How does a binder grip a surface where greasy and charged side chains lie side by side? The target, a cyclic-phosphate processing Receiver domain-containing protein from an unclassified Caudoviricetes phage, presents a helix bearing tryptophans among polar residues, next to a loop that mixes isoleucines with charges. A partner must cover the nonpolar parts without burying polar groups that have nothing to pair with.

Target sequence: MKIWVDDERPMPWTDGIRDITRIHATTSEEAIQWLEAWRRNNAQRDRPLGYMVDEVSLDHDLGGDDTGMKVLDWMIEHEVWPQELTIHTSNPPARKQMLAAANAEAPEWVNISVIYDHLKKEDSE

Starting binder, a nanobody numbered sequentially along its chain: EVQLVESGGGLVQTGDSLRLSCAASGSTGIILIPAWFRQAPGKQRELVARVDILGYKDYADFAKVRFTISRDTAKQTVYLQMSSLRPEDTAVYYCAVLAVPGLYWGQGTQVTVSS

Predicted complex (target, then binder):
Amino acid sequence: MKIWVDDERPMPWTDGIRDITRIHATTSEEAIQWLEAWRRNNAQRDRPLGYMVDEVSLDHDLGGDDTGMKVLDWMIEHEVWPQELTIHTSNPPARKQMLAAANAEAPEWVNISVIYDHLKKEDSE
Amino acid sequence: EVQLVESGGGLVQTGDSLRLSCAASGSTGIILIPAWFRQAPGKQRELVARVDILGYKDYADFAKVRFTISRDTAKQTVYLQMSSLRPEDTAVYYCAVLAVPGLYWGQGTQVTVSS
């Protein structure tokens, strides 16, 4: 499951209607509901899996007082992490704050990256 | 583990209605997104409809007016009500669910619409 958290911009991956494994959340509350549902589903399995959500991509500014930082704080508190955590906000102070928090709290196996626009980050060397 | 069994397919005439059912069994998780897909001969599998945990229902353009997805959480069953069926709706219809660890598929049920 991949989650795109943005109040305005569409997912970069696929048409969401064609691929039910791609989630567009427009608020922090919606994103948290999806992460909570995933966590609860895994916990109810006879053998809970050790792997996490494939990707979460966060904008910061989600309209009004709502922010992607609320999603990151929830992930830190509940120890729910994706394989790939992407920060795609164009807000430089918020991007710096979110990167610092994610790098400090995320398990070592989490891949943390930044997208400077709505496209995925530059290809690595 | 989730297992999916579709039923309700068959041979019908243009203009008829059909109700497809998908019974989910196995692991006692929350099914995050139940969906219906279809595949006509020689074509790629395409989404028909989905419903998510937030209650949003999304339909392919061909299905928006004529088809309705619903779920019965108590029975762990997903339905596709199809009306005003046309020969171009002839396909194998698949139930799919997003759950942990990922996407699960049924074996499919054939729907054939004669002119």
């Amino acid at each position: 499951m991949k989650i795109w958290v943005d109040d305005e911009r569409p997912m970069p991956w696929t048409d969401g209607i064609r691929d039910i494994t791609r989630i567009h959340a427009t608020t922090s509350e919606e994103a948290i509901q999806w992460l909570e549902a995933w966590r609860r589903n895994n916990a109810q399995r006879d053998r809970p899996l050790g792997y996490m959500v494939d990707e979460v991509s966060l904008d910061h500014d989600l309209g009004g007082d709502d922010t992607g930082m609320k999603v990151l704080d929830w992930m830190i508190e509940h120890e729910v992490w994706p394989q790939e955590l992407t920060i795609h906000t164009s807000n430089p102070p918020a991007r710096k704050q979110m990167l610092a928090a994610a790098n400090a709290e995320a398990p070592e196996w989490v891949n943390i990256s930044v997208i400077y626009d709505h496209l995925k980050k530059e290809d690595s060397e | 583990e989730v297992q999916l069994v579709e039923s309700g397919g068959g041979l019908v005439q243009t203009g008829d209605s059909l109700r497809l059912s998908c019974a989910a069994s196995g692991s006692t998780g929350i099914i995050l997104i139940p969906a219906w897909f279809r595949q006509a001969p020689g074509k790629q599998r395409e989404l028909v409809a989905r419903v998510d945990i937030l209650g949003y229902k999304d339909y392919a353009d061909f299905a928006k007016v004529r088809f309705t997805i619903s779920r019965d959480t108590a029975k762990q069953t997903v339905y596709l009500q199809m009306s005003s069926l046309r020969p171009e709706d002839t396909a194998v219809y698949y139930c799919a669910v997003l759950a942990v660890p990922g996407l699960y598929w049924g074996q499919g049920t054939q729907v054939t619409v004669s002119s």

All structures and binding effects here come from computation rather than measurement. The starting design is the first lead, and each mutant is built from and compared with the current lead.

P101N, in the binder's CDR3, brings a large predicted loss. The proline only grazes target W38, R45 and L49, yet the mutant has no reliable pose. So little contact cannot explain this; proline's rigid ring may help shape the loop in this design.

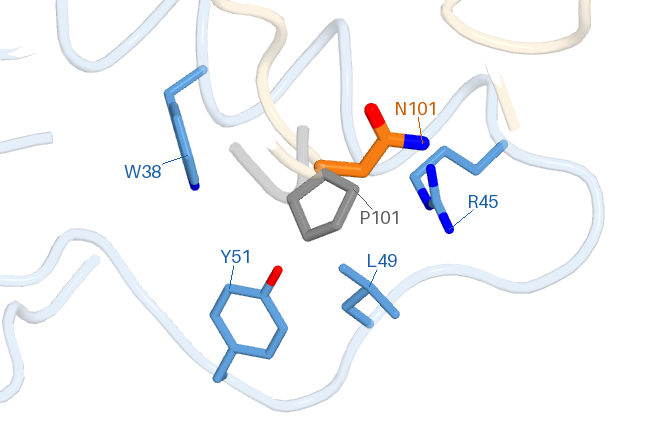
P101N overlaid on the earlier pose near target W38, R45 and L49, with the old side chain gray, the new one orange and target residues blue. Throughout, dashed lines are the polar contacts of just the one model drawn; the text counts only contacts that most of the models share.

With R50V in CDR2, computed binding goes down. Arginine's long chain lies against target I20, whereas the short valine scarcely reaches R18 and I20. Binder D58 gains a salt bridge to target R18, but binder D52 and L54 lose target W34, suggesting that the whole loop shifts.

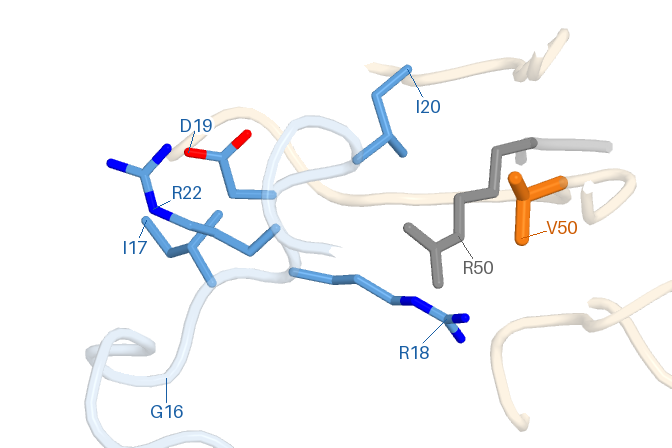
R50V beside target I17, R18, D19 and I20.

Combining I53F in CDR2 with A99L in CDR3 improves the modelled interface. Isoleucine 53 contacts only target W34, while phenylalanine's broad ring covers Q33, W34 and A37. L99 makes no steady contact, and binder L54 loses target E30. The ring is the likelier contributor, though it is not tested alone. Both substitutions enter the current lead.

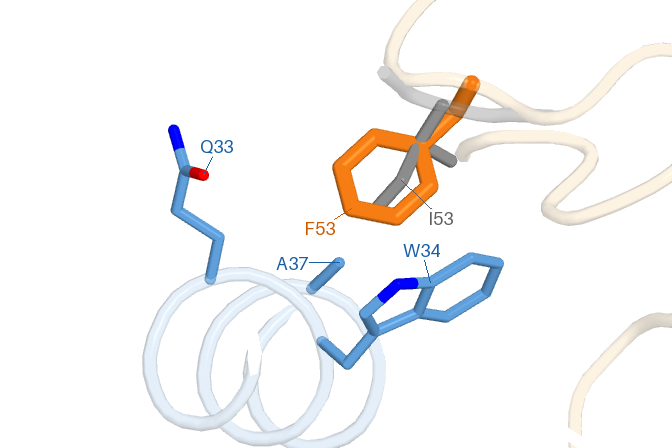
I53F with target Q33, W34 and A37.

Y56F, in CDR2, leaves predicted affinity essentially unchanged. Removing the hydroxyl removes a hydrogen bond to target E30, which the ring now just brushes. That bond seems to be worth little, perhaps because water is an equally good partner. The lead keeps its tyrosine.

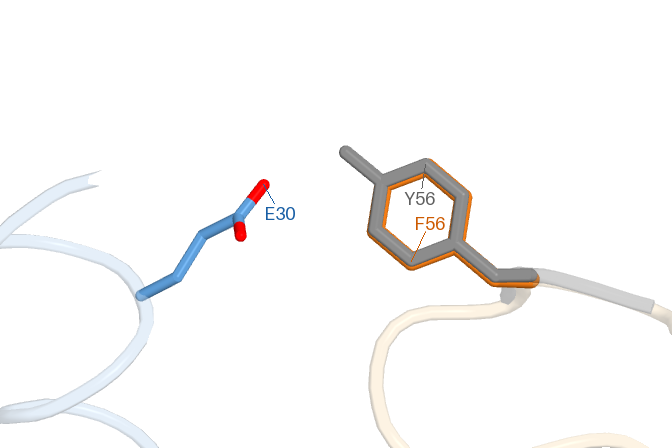
Y56F next to target E30.

The mutant carrying I30L in CDR1 with P101I and L103Y in CDR3 is expected to be a much weaker binder. In the lead, I30 makes a backbone hydrogen bond to target N41, P101 skims R45 and L49, and L103 rests on I20 and T21. The mutant cannot be placed confidently, so no single cause emerges.

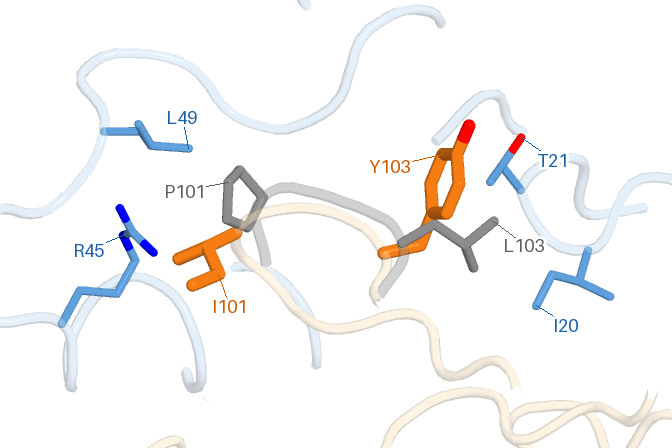
L103Y and P101I overlaid on the earlier pose near target I20, T21, R45 and L49.

For I33V in CDR1, predicted affinity rises. Valine, one carbon smaller, keeps target I20 and W34 but gives up I23. Meanwhile binder R50 gains a hydrogen bond to the backbone of target I17, and binder L54 and Y56 settle against target E30. Less bulk may let the neighbouring loop seat better. V33 is carried forward.

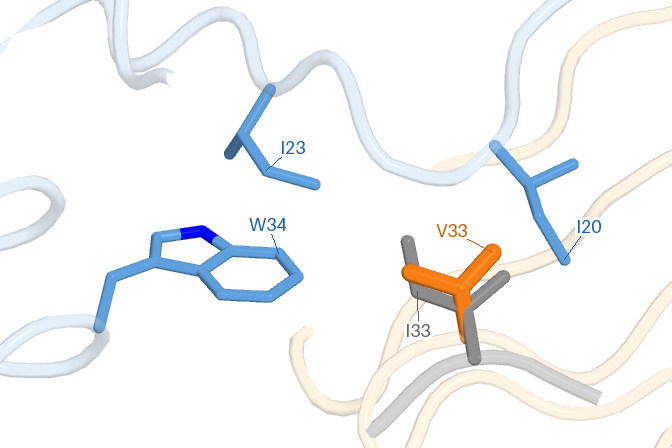
I33V among target I20, I23 and W34.

V100T with P101N, both in CDR3, gives a predicted loss. Valine contacts target W38, N41 and N42, but threonine retains only N41. Residue 101 trades packing on target R45 for a glancing touch of M52, and binder L98 leaves target M1. Neither new polar group finds a hydrogen bond to repay the lost packing.

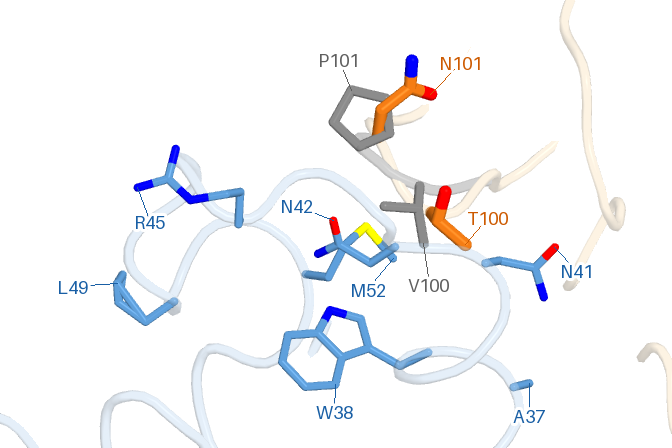
V100T and P101N near target W38, N41, N42, R45 and M52.

When L54S in CDR2 accompanies L103F in CDR3, the modelled interface deteriorates sharply. The lead's L54 covers target E30, Q33 and W34, and its L103 contacts I20; the mutant finds no convincing pose. Serine may offer too little nonpolar surface, or phenylalanine too much bulk.

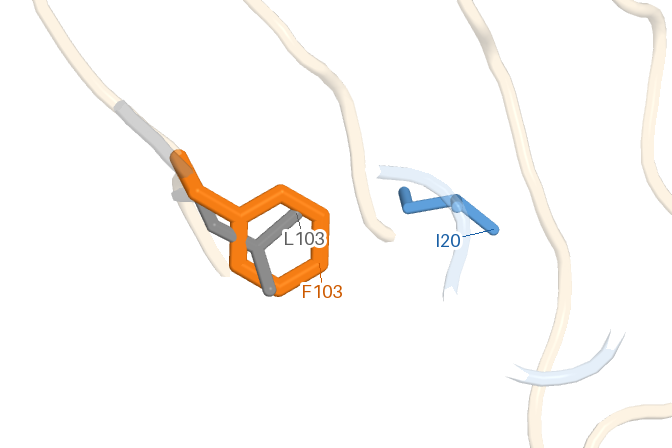
L103F overlaid on the earlier pose beside target I20.

L54F and D58Y in CDR2, together with P101N, make computed binding go down steeply. F54 keeps target E30 and W34 but exchanges Q33 for A25, Y58 loses the aspartate's contact with I17, and N101 hardly meets R45. The hydrogen bonds from binder I30 to target N41 and binder R50 to target I17 vanish, as does binder D52's contact with W34. Such widespread losses suggest a displaced binder.

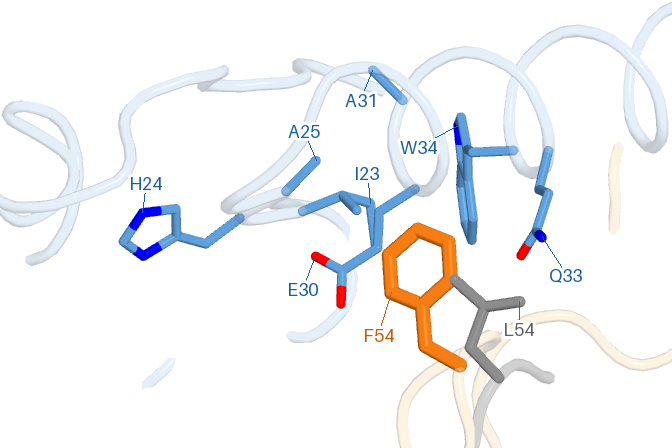
L54F among target A25, E30, Q33 and W34.

With P101N alone on the current lead, predicted affinity falls. Proline's packing on target R45 gives way to a faint contact with Y51. Binder I30 gains packing on target N41, but binder F53, L54 and L98 lose target Q33, W34 and M1, respectively. Here the amide appears to go unpaired, and this substitution could by itself account for the earlier loss alongside V100T.

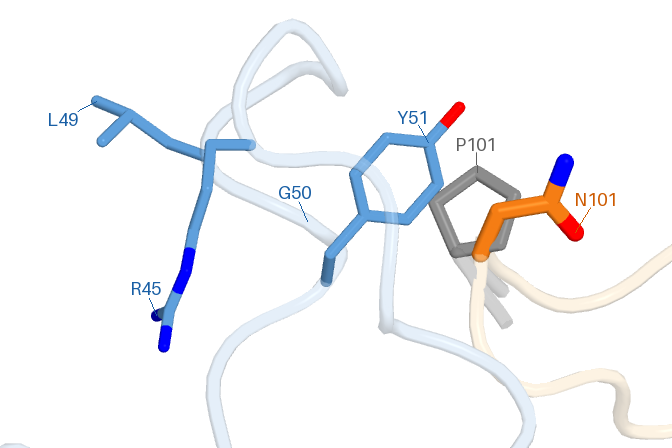
P101N near target R45, L49 and Y51.

The CDR1 pair I30V and L32V produces a large predicted loss. Locally little suffers: V30 keeps the backbone bond to target N41 and adds R40, while V32 still meets W34. Farther away, binder T28 and V100 gain contacts, but binder L47, R50 and D58 lose packing on target R18, I20 and I17, respectively. The shorter side chains may tilt the binder away from that loop.

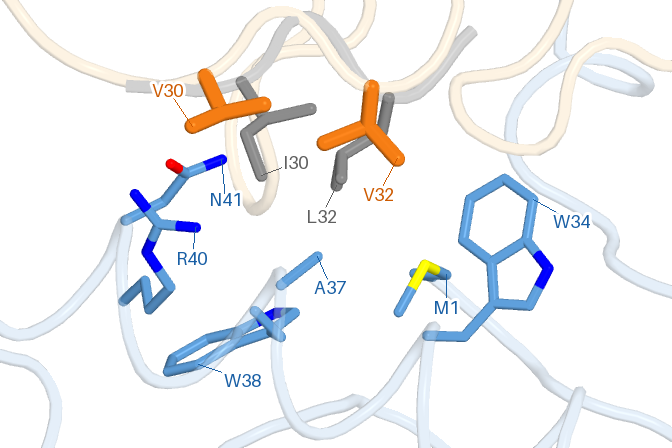
I30V and L32V near target W34, R40 and N41.

After R50Y and D58I in CDR2, the mutant is expected to bind far more weakly. In the lead, R50 hydrogen-bonds to the backbone of target I17, D19 and R22 and lies against I17 and I20, while D58 also contacts I17. No dependable pose remains. Tyrosine cannot reproduce arginine's array of hydrogen-bond donors, a plausible cause, although D58I may contribute.

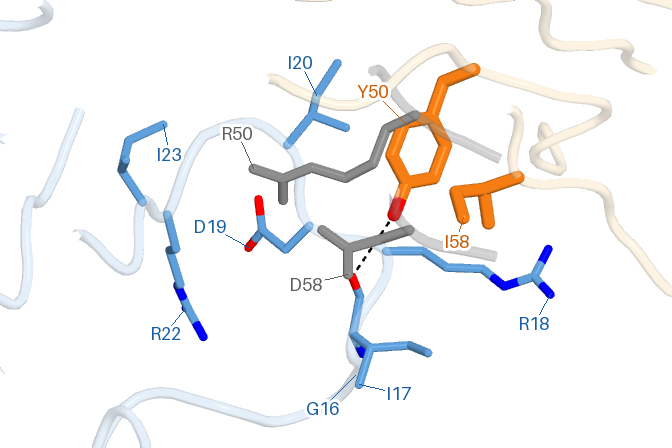
R50Y and D58I beside target I17, D19, I20 and R22.

Computed binding goes down markedly with L32I in CDR1 and V97T in CDR3. The lead's L32 sits on target W34 and its V97 grazes I20, but the mutant's placement is uncertain. Isoleucine branches nearer the backbone than leucine and may fit poorly; the new threonine hydroxyl is another suspect.

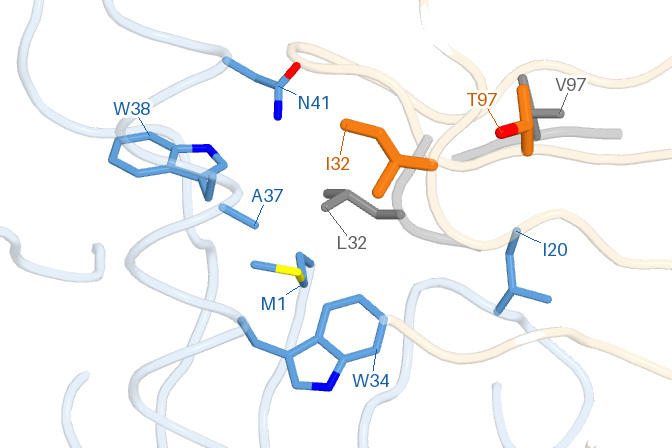
L32I and V97T near target I20, W34 and W38.

I30H and L32I in CDR1, plus P101E in CDR3, make the modelled interface deteriorate severely. The original residues engage target N41, W34 and R45, respectively, and the mutant lacks a trustworthy pose. Every mutant replacing L32 fares badly, though each also carries other substitutions.

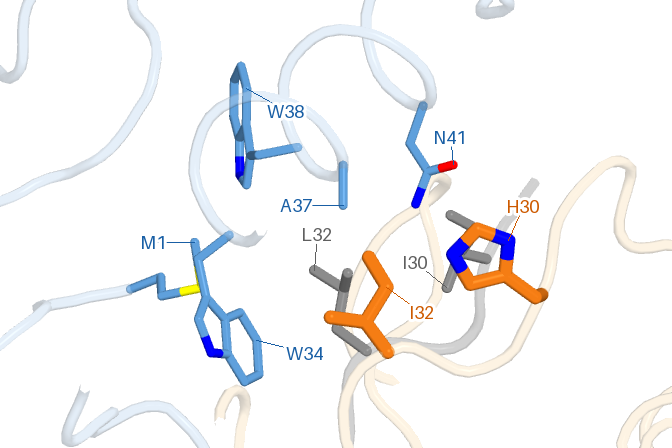
L32I and I30H overlaid on the earlier pose near target W34, A37 and N41.

Y56K in CDR2, with P101N and G102D in CDR3, yields a predicted gain. Where glycine has no steady contact, D102 forms a salt bridge with target R45. N101 gives up proline's packing on R45 and hydrogen-bonds to the backbone of target M1. K56 abandons target E30 and only skims H24. Binder L32 adds target A37 and binder L99 a backbone bond to N41, while binder L54 loses W34. The aspartate may position the loop so that asparagine finds a partner, but no mutant isolates it. All three substitutions join the lead.

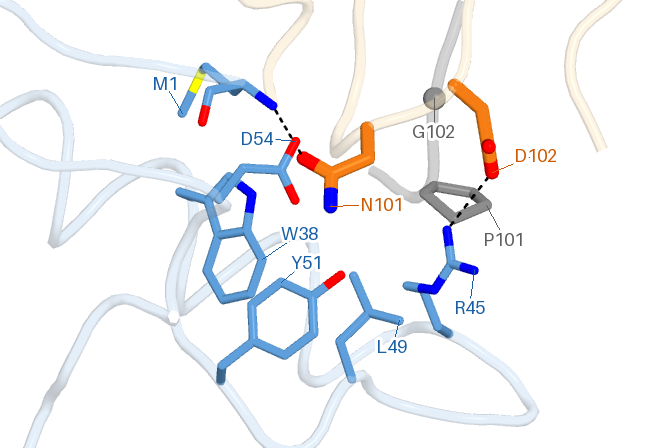
P101N and G102D near target M1, W38 and R45, with the old binder overlaid on the new pose.

With I31L in CDR1 and V100T and L103V in CDR3, predicted affinity rises. Residue 31 has no steady contact before or after. T100 keeps target W38, N41 and N42, drops R45 and hydrogen-bonds to Y51, a partner it lacks in the earlier V100T mutant. V103 holds target I20 but releases T21, and binder framework residue L47 gains I17. The satisfied hydroxyl may help, though credit cannot be divided. All three are kept.

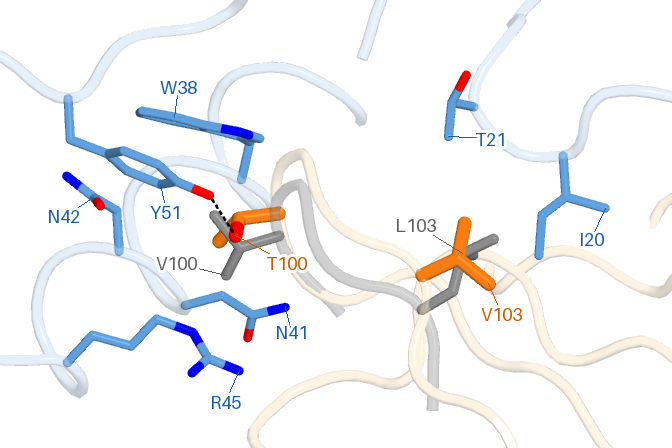
V100T and L103V near target I20, T21, W38, N41 and Y51.

This mutant is the best design overall, with a confidently modelled interface, and is expected to be a much stronger binder than the start. It carries I31L, I33V, I53F, Y56K, A99L, V100T, P101N, G102D and L103V.

Final sequence: EVQLVESGGGLVQTGDSLRLSCAASGSTGILLVPAWFRQAPGKQRELVARVDFLGKKDYADFAKVRFTISRDTAKQTVYLQMSSLRPEDTAVYYCAVLLTNDVYWGQGTQVTVSS

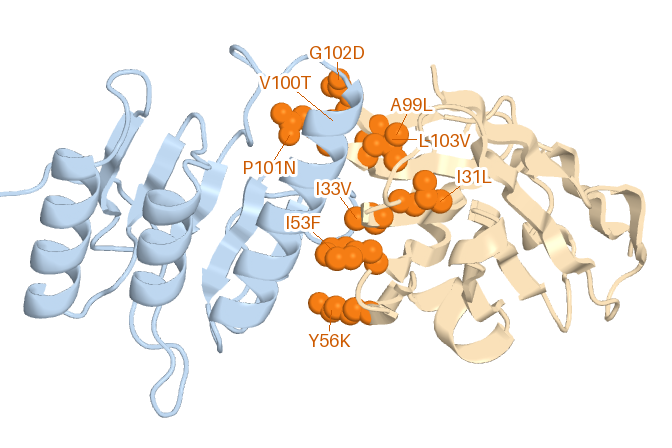
The final complex, with the target pale blue, the binder pale orange and side chains that differ from the start as orange spheres.

The predictions favor nonpolar cover for two target patches. On the helix around W34, A37 and W38, that means binder L32, an aromatic ring at 53 and leucine at 54. Around target I20, it means compact valines at binder 33 and 103, supported by A35, F37 and L98. Binder R50 supplies reach and hydrogen bonds to the target loop's backbone, while the backbone at binder 30 and 99 holds target N41.

In CDR3, polar residues are favored when they find partners: binder T100 with target Y51, and binder N101 with target W38 and the backbone of M1 and M52. Binder D102 arrives with a salt bridge to target R45, but in the final model Y104 bonds to that arginine instead, so the bridge is less certain. Position 56 appears tolerant. The predictions argue against replacing R50 or introducing N101 without supporting changes and, more tentatively because these come only in combinations, against altering binder I30, L32, L54 or D58 or putting an aromatic ring at 103.